# Reshaping a nanobody against an addiction module antidote protein

The surface this nanobody covered is built mostly from two helical stretches and their neighboring loops, with hydrophobic side chains lying between acidic residues and an arginine. It belongs to an addiction module antidote protein from Enterobacterales, and the sequence used may be just one domain of it.

Target: MKMFNPPHAGEVIAGIMEDLNIGIRELARALAIAPSTASRMVSGTTTITPEMAIKLAAVLGSTPEMWLRIQATYSLEKAQKNVDLSKLNTSYKPQPLNS

Starting nanobody: DVQLVESGGGLVQAGGSLRVSCAASGRTSSLLQYGWFRQAPGKEREFVAAISLVDGSTYYADSVKGRFTISRDSAKNTVYLQMNSLKPEDTAVYYCAAQRLPFDAISFGAKMYAYWGQGTQVTVSS

Co-folded model of the target and the binder:
Amino acid sequence: MKMFNPPHAGEVIAGIMEDLNIGIRELARALAIAPSTASRMVSGTTTITPEMAIKLAAVLGSTPEMWLRIQATYSLEKAQKNVDLSKLNTSYKPQPLNS
Amino acid sequence: DVQLVESGGGLVQAGGSLRVSCAASGRTSSLLQYGWFRQAPGKEREFVAAISLVDGSTYYADSVKGRFTISRDSAKNTVYLQMNSLKPEDTAVYYCAAQRLPFDAISFGAKMYAYWGQGTQVTVSS
């Protein structure tokens, strides 16, 4: 069993929006983006870019690096379900205890 | 709204063990950091332990390292503090706290947490 089930960044944004009692239109204005862009971001159908991470940090708090880390953690978890490691050549990996 | 409810406090003899629980309810799907704090009578609230849900990192005050373990059951939306080798100086009200956004630095300060429970009393007799 995996220890953690990380949320996508949109879930975090939606939670903050609930706490602030703001909707998609208010969020879009604050970030200077289209409402459709804000909606896709909150639903988790788009990836947080570095540019958006800077905006999110300025508007909602935390740091750009933390927003990107949230995205990366989610994306890695999701991708691990779809990556087939059995066909990979792993012979180049360092071997920590022998020669 | 987010609600945090602590349970599992009680009276225990020194050297004993106790597990306190923090059940989160409401809009909890994106709470990314939980912490335990404690406050003894006449003292300021102090950091005990934290867990980041971004990467699973755990953090402990020096006074509890090796004795206390923070953990999470995501299916039950519950955070635990397992307290072993209890000492009388561990006597306090234990508070669960939560935050949606972990800051880049470890958030040991109470001011960084947005949500708080009412606390559960832990009393360690000598």

Numbering runs sequentially along each chain, without an antibody numbering scheme. All structures and binding effects here are model predictions, so experiments might tell a different story. Each variant was built on the current lead, the best design up to that point, and compared with it. Mutations always refer to the nanobody.

## R27K and S30I

In CDR1, R27 formed a salt bridge with the target's E18, while S30 rested against E11 and V12. Changing them to lysine and isoleucine was predicted to diminish binding. The model could not place this variant reliably, leaving it unclear whether the altered cation or the bulkier residue at 30 mattered.

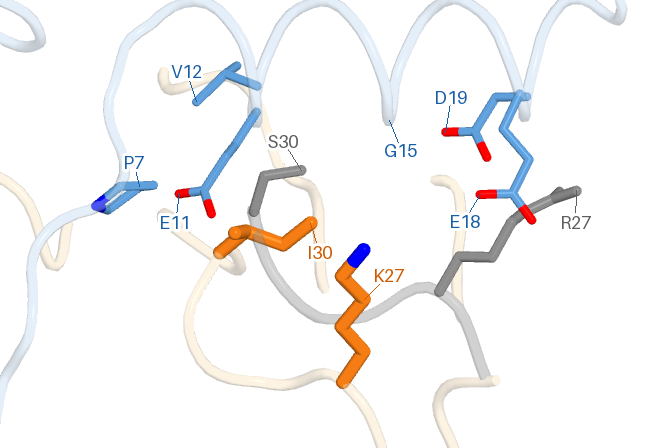
S30I and R27K near the target's E11, V12 and E18, with old side chains in gray, new ones in orange and target residues in blue. Each close-up shows one of several predicted models, with close polar atoms joined by dashes; the text goes by what most predictions agree on, which may be fewer bonds.

## R27D, G56M, L101V and D104N

Besides R27, this variant changed L101 in CDR3, which lay against the target's I16, S62 and W67. G56 only grazed target F4, and D104 had no consistent partner. The modelled interaction got weaker, and no dependable binding geometry emerged. An aspartate might repel E18 and a valine might underfill the leucine's site, but neither was tested alone.

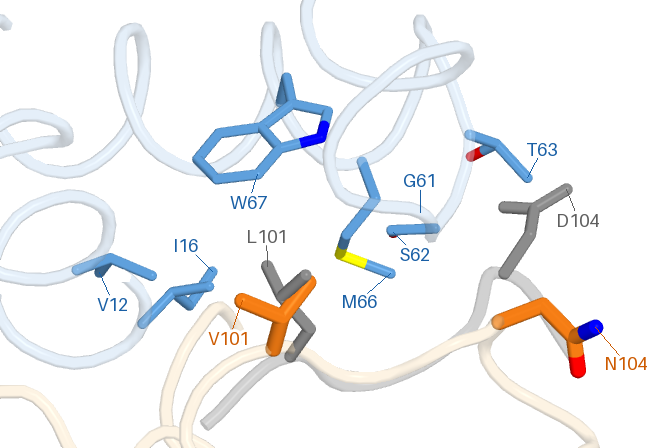
L101V and D104N, with target residues including I16, S62 and W67.

## S30T and F103Y

S30 touched the target's E11 and V12, and F103 leaned on its S62. Together, these mutations were predicted to boost binding, and the variant became the current lead. T30 additionally reached target P7, and Y103 extended over G61. Either small addition, a methyl or a hydroxyl, may have improved the fit.

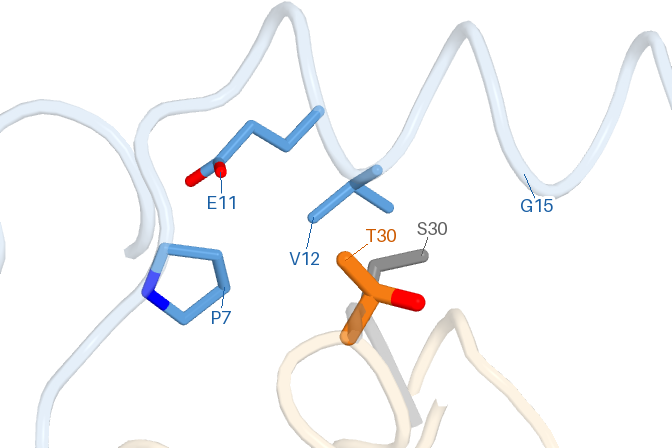
S30T beside the target's P7, E11, V12 and G15.

## T30G, L101F, P102S and Y103K

T30 met the target's P7, E11 and V12. Nanobody residues 101 to 103 covered its G61, S62 and nearby hydrophobic residues, with P102 hydrogen-bonding to S62 through its backbone. The variant was far less likely to bind, by the model, and had no reliable placement. Rewriting three consecutive interface residues plausibly disrupted CDR3's fit, though the individual effects are unknown.

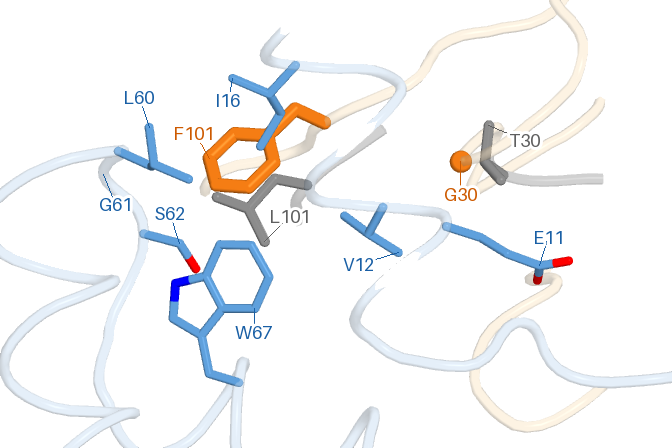
L101F and T30G, with the target's E11, V12, I16 and W67.

## I106G

I106, farther along CDR3, had no lasting contact with the target. Removing its side chain was predicted to be neutral, and the lead kept isoleucine. Glycine made no steady contact either, suggesting that this position contributes little.

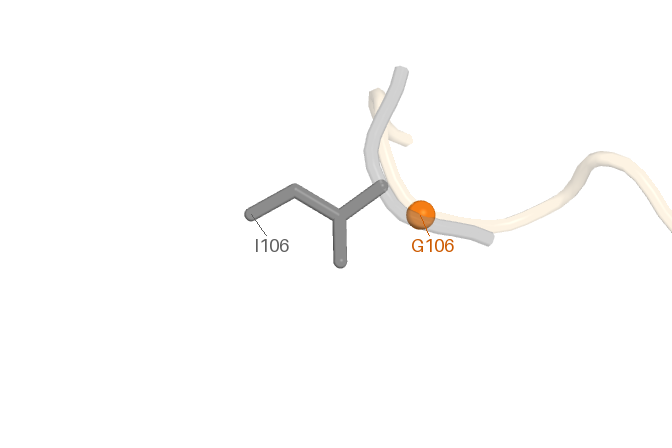
I106G, with no target residue close enough to draw.

## R100H

R100 lay along the target's G15 and I16, hydrogen-bonded to the G15 backbone and formed a salt bridge with D19. Histidine was predicted to stabilize the complex and was carried forward. It preserved the G15 and I16 interactions, with a hydrogen bond to D19 replacing the salt bridge. A compact ring may suit this helix surface better than a long, flexible cation.

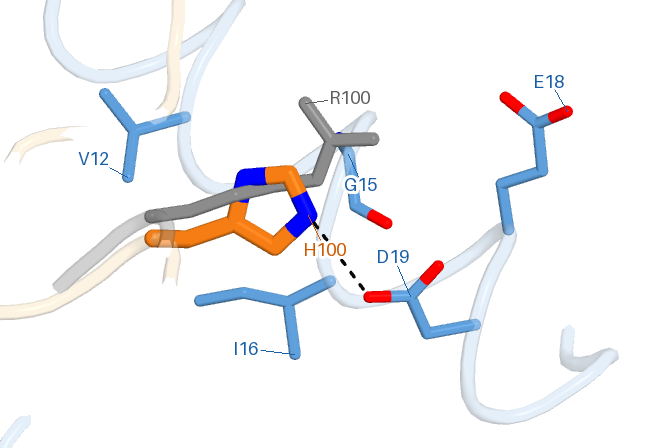
R100H next to the target's G15, I16 and D19.

## R27N, L53F, V54T and L101Y

R27 paired with the target's E18, V54 in CDR2 touched M66, R69 and I70, and L101 sat against I16, S62 and W67. L53 had no regular partner. This combination was predicted to be strongly deleterious, and the model found no convincing arrangement. Losing a charge and adding hydroxyls at hydrophobic contacts could both be costly, but the effects cannot be separated.

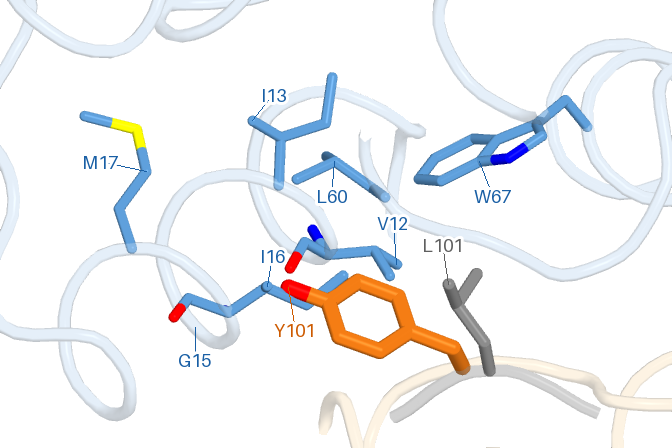
L101Y overlaid on the earlier design's pose, near the target's V12, I16, L60 and W67.

## T30S, S52N, D55L and G56D

T30 contacted the target's E11 and V12, D55 formed a salt bridge with its R69, and neither S52 nor G56 engaged it consistently. The modelled interaction got stronger, so all four mutations entered the lead, returning position 30 to serine.

S30 kept the same partners. L55 lay against target M66 and R69, N52 brushed M66, and D56 touched M1, while H100 lost its hydrogen bond to D19. Hydrophobic contact around M66 may have outweighed the lost salt bridge, although no variant isolated D55L.

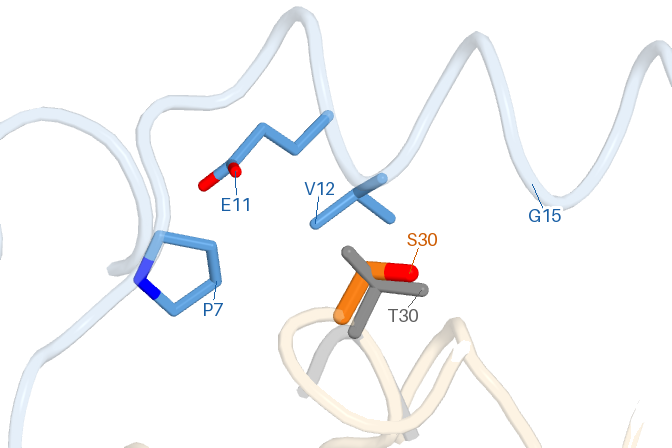
T30S with the target's P7, E11, V12 and G15.

## H100N

In the current lead, H100 rested on the target's G15. Asparagine was predicted to diminish binding and was not kept. It touched G15 and I16 and hydrogen-bonded to D19, and nanobody Y115 also settled against D19, but S30 lost contact with V12. Reaching D19 was apparently not enough to make up for replacing the ring.

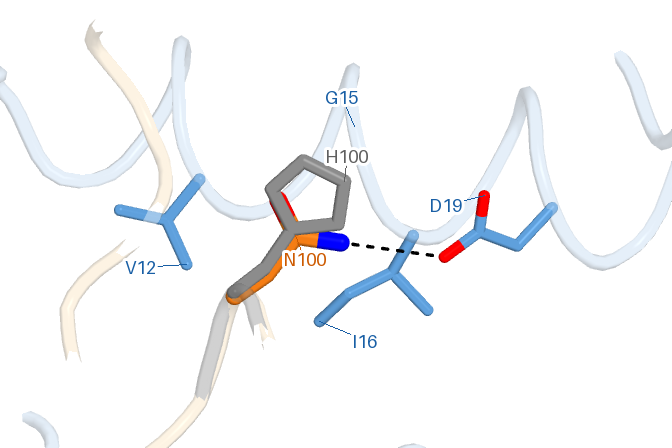
H100N beside the target's G15, I16 and D19.

## M112I

M112 in CDR3 made no steady contact with the target. The isoleucine variant was more likely to bind, by the model, and took over as lead. I112 also stayed off the target, but Y103 gained a hydrogen bond to the backbone of target L60. The mutation may have acted indirectly, by adjusting the loop's shape.

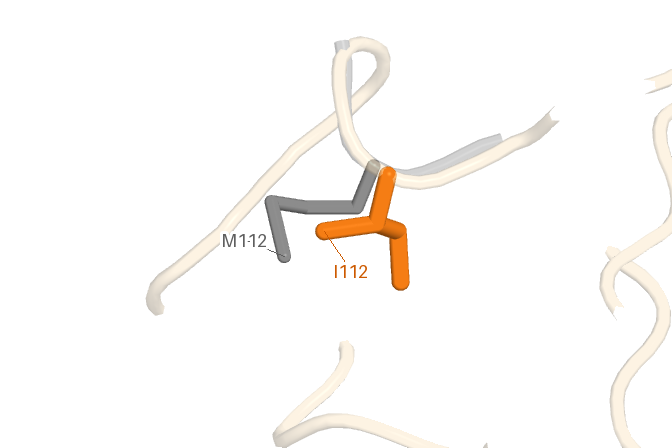
M112I, with no target residue near enough to show.

## V54I

V54 nestled against the target's M66, R69 and I70. Lengthening it to isoleucine left predicted binding about the same, so valine stayed. I54 kept those partners and also reached T73, which suggests room for another carbon but little reward for it.

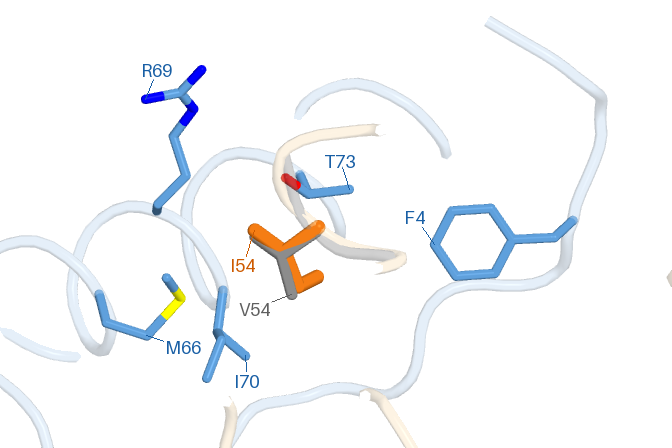
V54I among the target's M66, R69, I70 and T73.

## Q99L

Q99, just before the interface stretch of CDR3, had no persistent target partner. Leucine was predicted to be neutral, and the lead was unchanged. The new side chain found no partner either, so its hydrophobicity probably had nothing to act on.

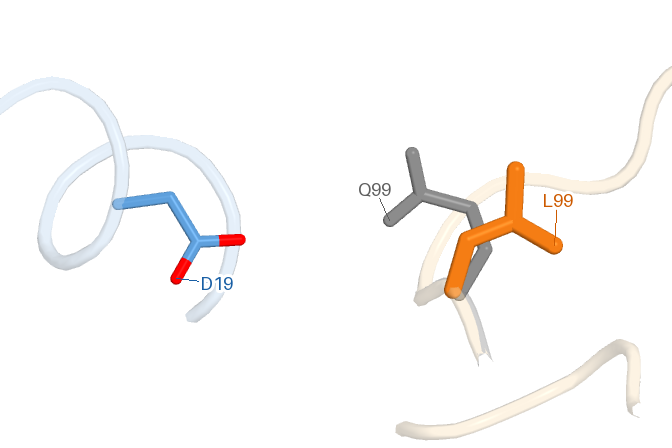
Q99L with the target's D19.

## L101R

L101 occupied a site formed by the target's I16, G61, S62 and W67. Arginine was predicted to destabilize the complex severely. It retained I16 and hydrogen-bonded to the L60 backbone, but lost the other contacts, and Y103 gave up its own bond to L60. A charged group is probably a poor substitute for leucine beside isoleucine and tryptophan.

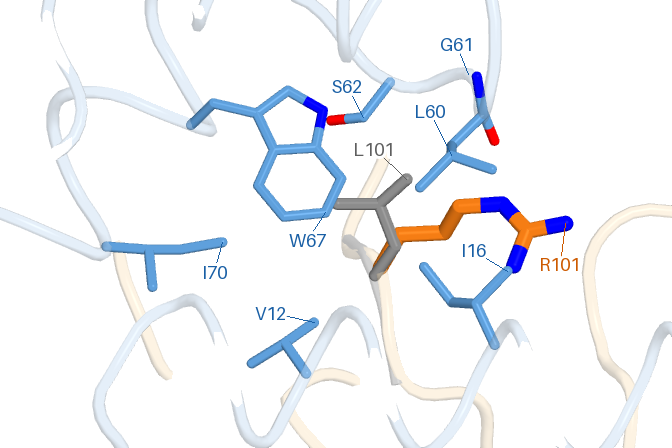
L101R with the target's I16, L60, G61, S62 and W67.

## H100Q

H100 now lay against both G15 and I16 of the target. With glutamine, the modelled interaction got much weaker. Q100 kept those contacts and hydrogen-bonded to D19, and nanobody R27 gained a salt bridge to D19. However, Y103 lost its hold on target L60 and G61.

Arginine, asparagine and glutamine all reached D19, yet each fared worse than histidine. The ring's shape may therefore matter more than that polar contact.

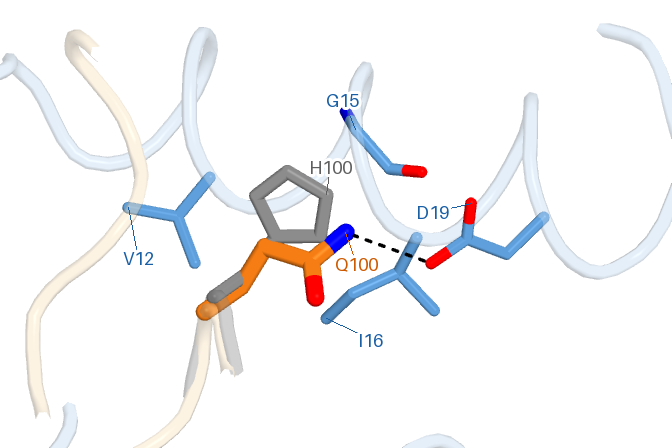
H100Q near the target's G15, I16 and D19.

## L53M

By this stage, L53 sat against F4 near the target's N terminus. Methionine was predicted to be deleterious and was left behind. It only skimmed target M3, and H100 lost contact with I16. Leucine's branched shape may fit the F4 ring better than a flexible chain does.

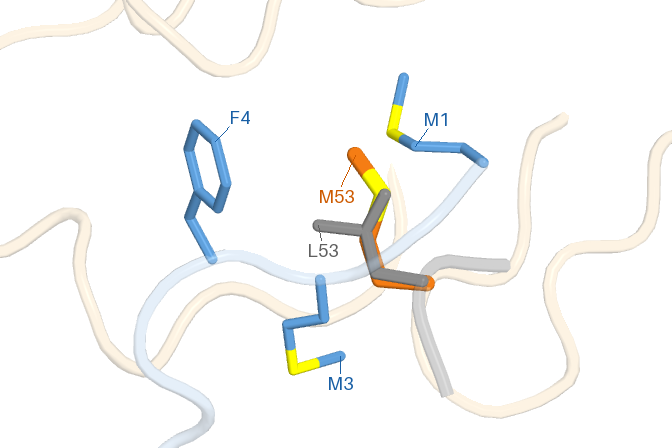
L53M beside the target's M1, M3 and F4.

## Y103L and Y115W

Y103 covered the target's G61 and S62 and hydrogen-bonded to the backbone at L60 and S62, while Y115 hydrogen-bonded to D19. Replacing both tyrosines was predicted to diminish binding sharply. L103 touched only S62 and W115 scarcely met D19, although H100 gained a bond to the G15 backbone. The lost tyrosine hydrogen bonds are a likely cause, but each position's share is unknown.

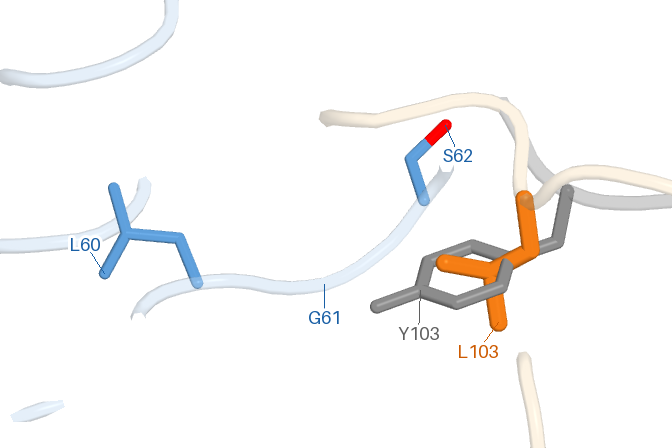
Y103L with the target's L60, G61 and S62.

## P102I

P102 touched the target's M66 and made a backbone hydrogen bond to S62. The isoleucine variant was much less likely to bind, by the model. Both interactions survived, but neighboring Y103 lost its bond to the S62 backbone. Proline restricts backbone rotation, so its role may be to hold this loop in shape.

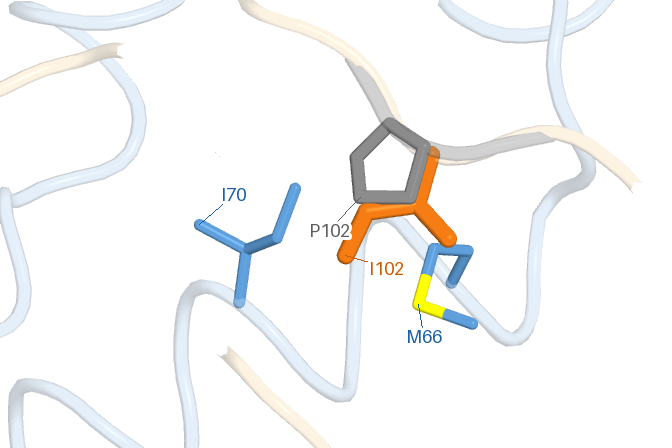
P102I next to the target's M66 and I70.

## L32F and L53F

L32 in CDR1 fitted against the target's P7, V12 and I70, and L53 against F4. Two phenylalanines were predicted to destabilize the complex greatly. F32 lost I70, and F53 hardly reached F4. Elsewhere, V54 left M66 and R69 for P7, S30 lost E11, and R27 drew against E18. One or both rings may have been too bulky, shifting the surrounding loops.

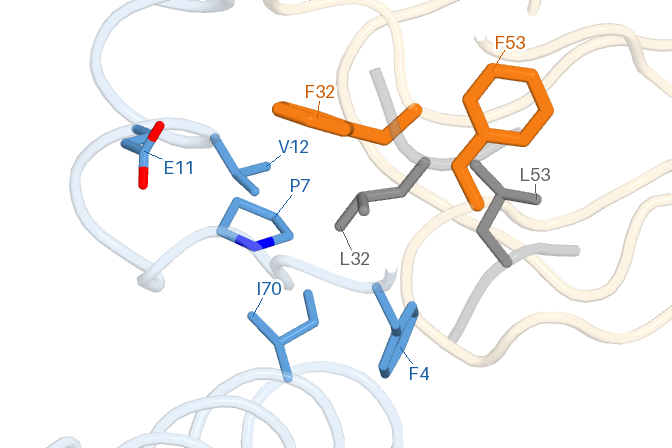
L32F and L53F with the target's F4, P7, V12 and I70.

## The final design

The best design overall was the lead established by M112I. It differed from the start by S52N, D55L, G56D, R100H, F103Y and M112I, and was predicted to bind far better, with a confidently modelled interface. Its framework also took part, with D1 hydrogen-bonding to target E18 and S74 to the M3 backbone.

Final nanobody: DVQLVESGGGLVQAGGSLRVSCAASGRTSSLLQYGWFRQAPGKEREFVAAINLVLDSTYYADSVKGRFTISRDSAKNTVYLQMNSLKPEDTAVYYCAAQHLPYDAISFGAKIYAYWGQGTQVTVSS

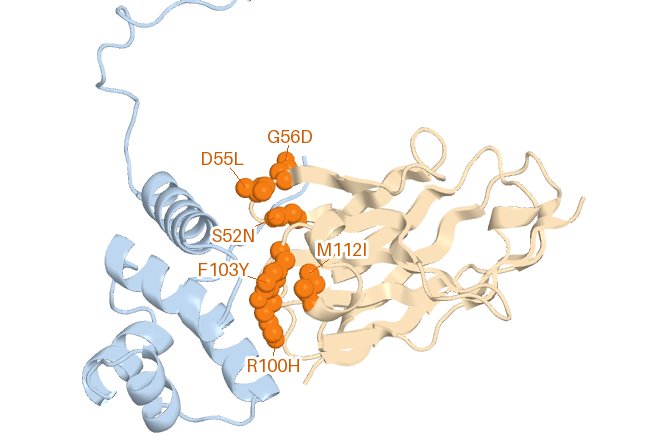
The final complex, with the target in pale blue, the nanobody in pale orange and side chains that differ from the start as orange spheres.

## What this target wants

The predictions favor an interface centered on CDR3: histidine at 100 against the target's G15 and I16, leucine at 101 beside I16 and W67, and a rigid proline at 102 by S62 and M66. Tyrosines at 103 and 115 supply hydrogen bonds to the L60 and S62 backbone and to D19, respectively. Isoleucine at 112 appears to help from outside the interface.

Around this core, the model favors moderately sized aliphatic side chains: leucine at 32 for the target's P7, V12 and I70, leucine at 53 for F4, and valine or isoleucine at 54 for M66, R69 and I70. Leucine at 55, arginine at 27 opposite E18, and serine or threonine at 30 also fit, though they were only varied alongside other positions.

The predictions argue against a charge at 101, amides at 100, methionine at 53, giving up the proline, replacing both tyrosines, or enlarging both 32 and 53 to phenylalanine. On this surface, extra polar contacts appear to be worth less than preserving the close fit of CDR3.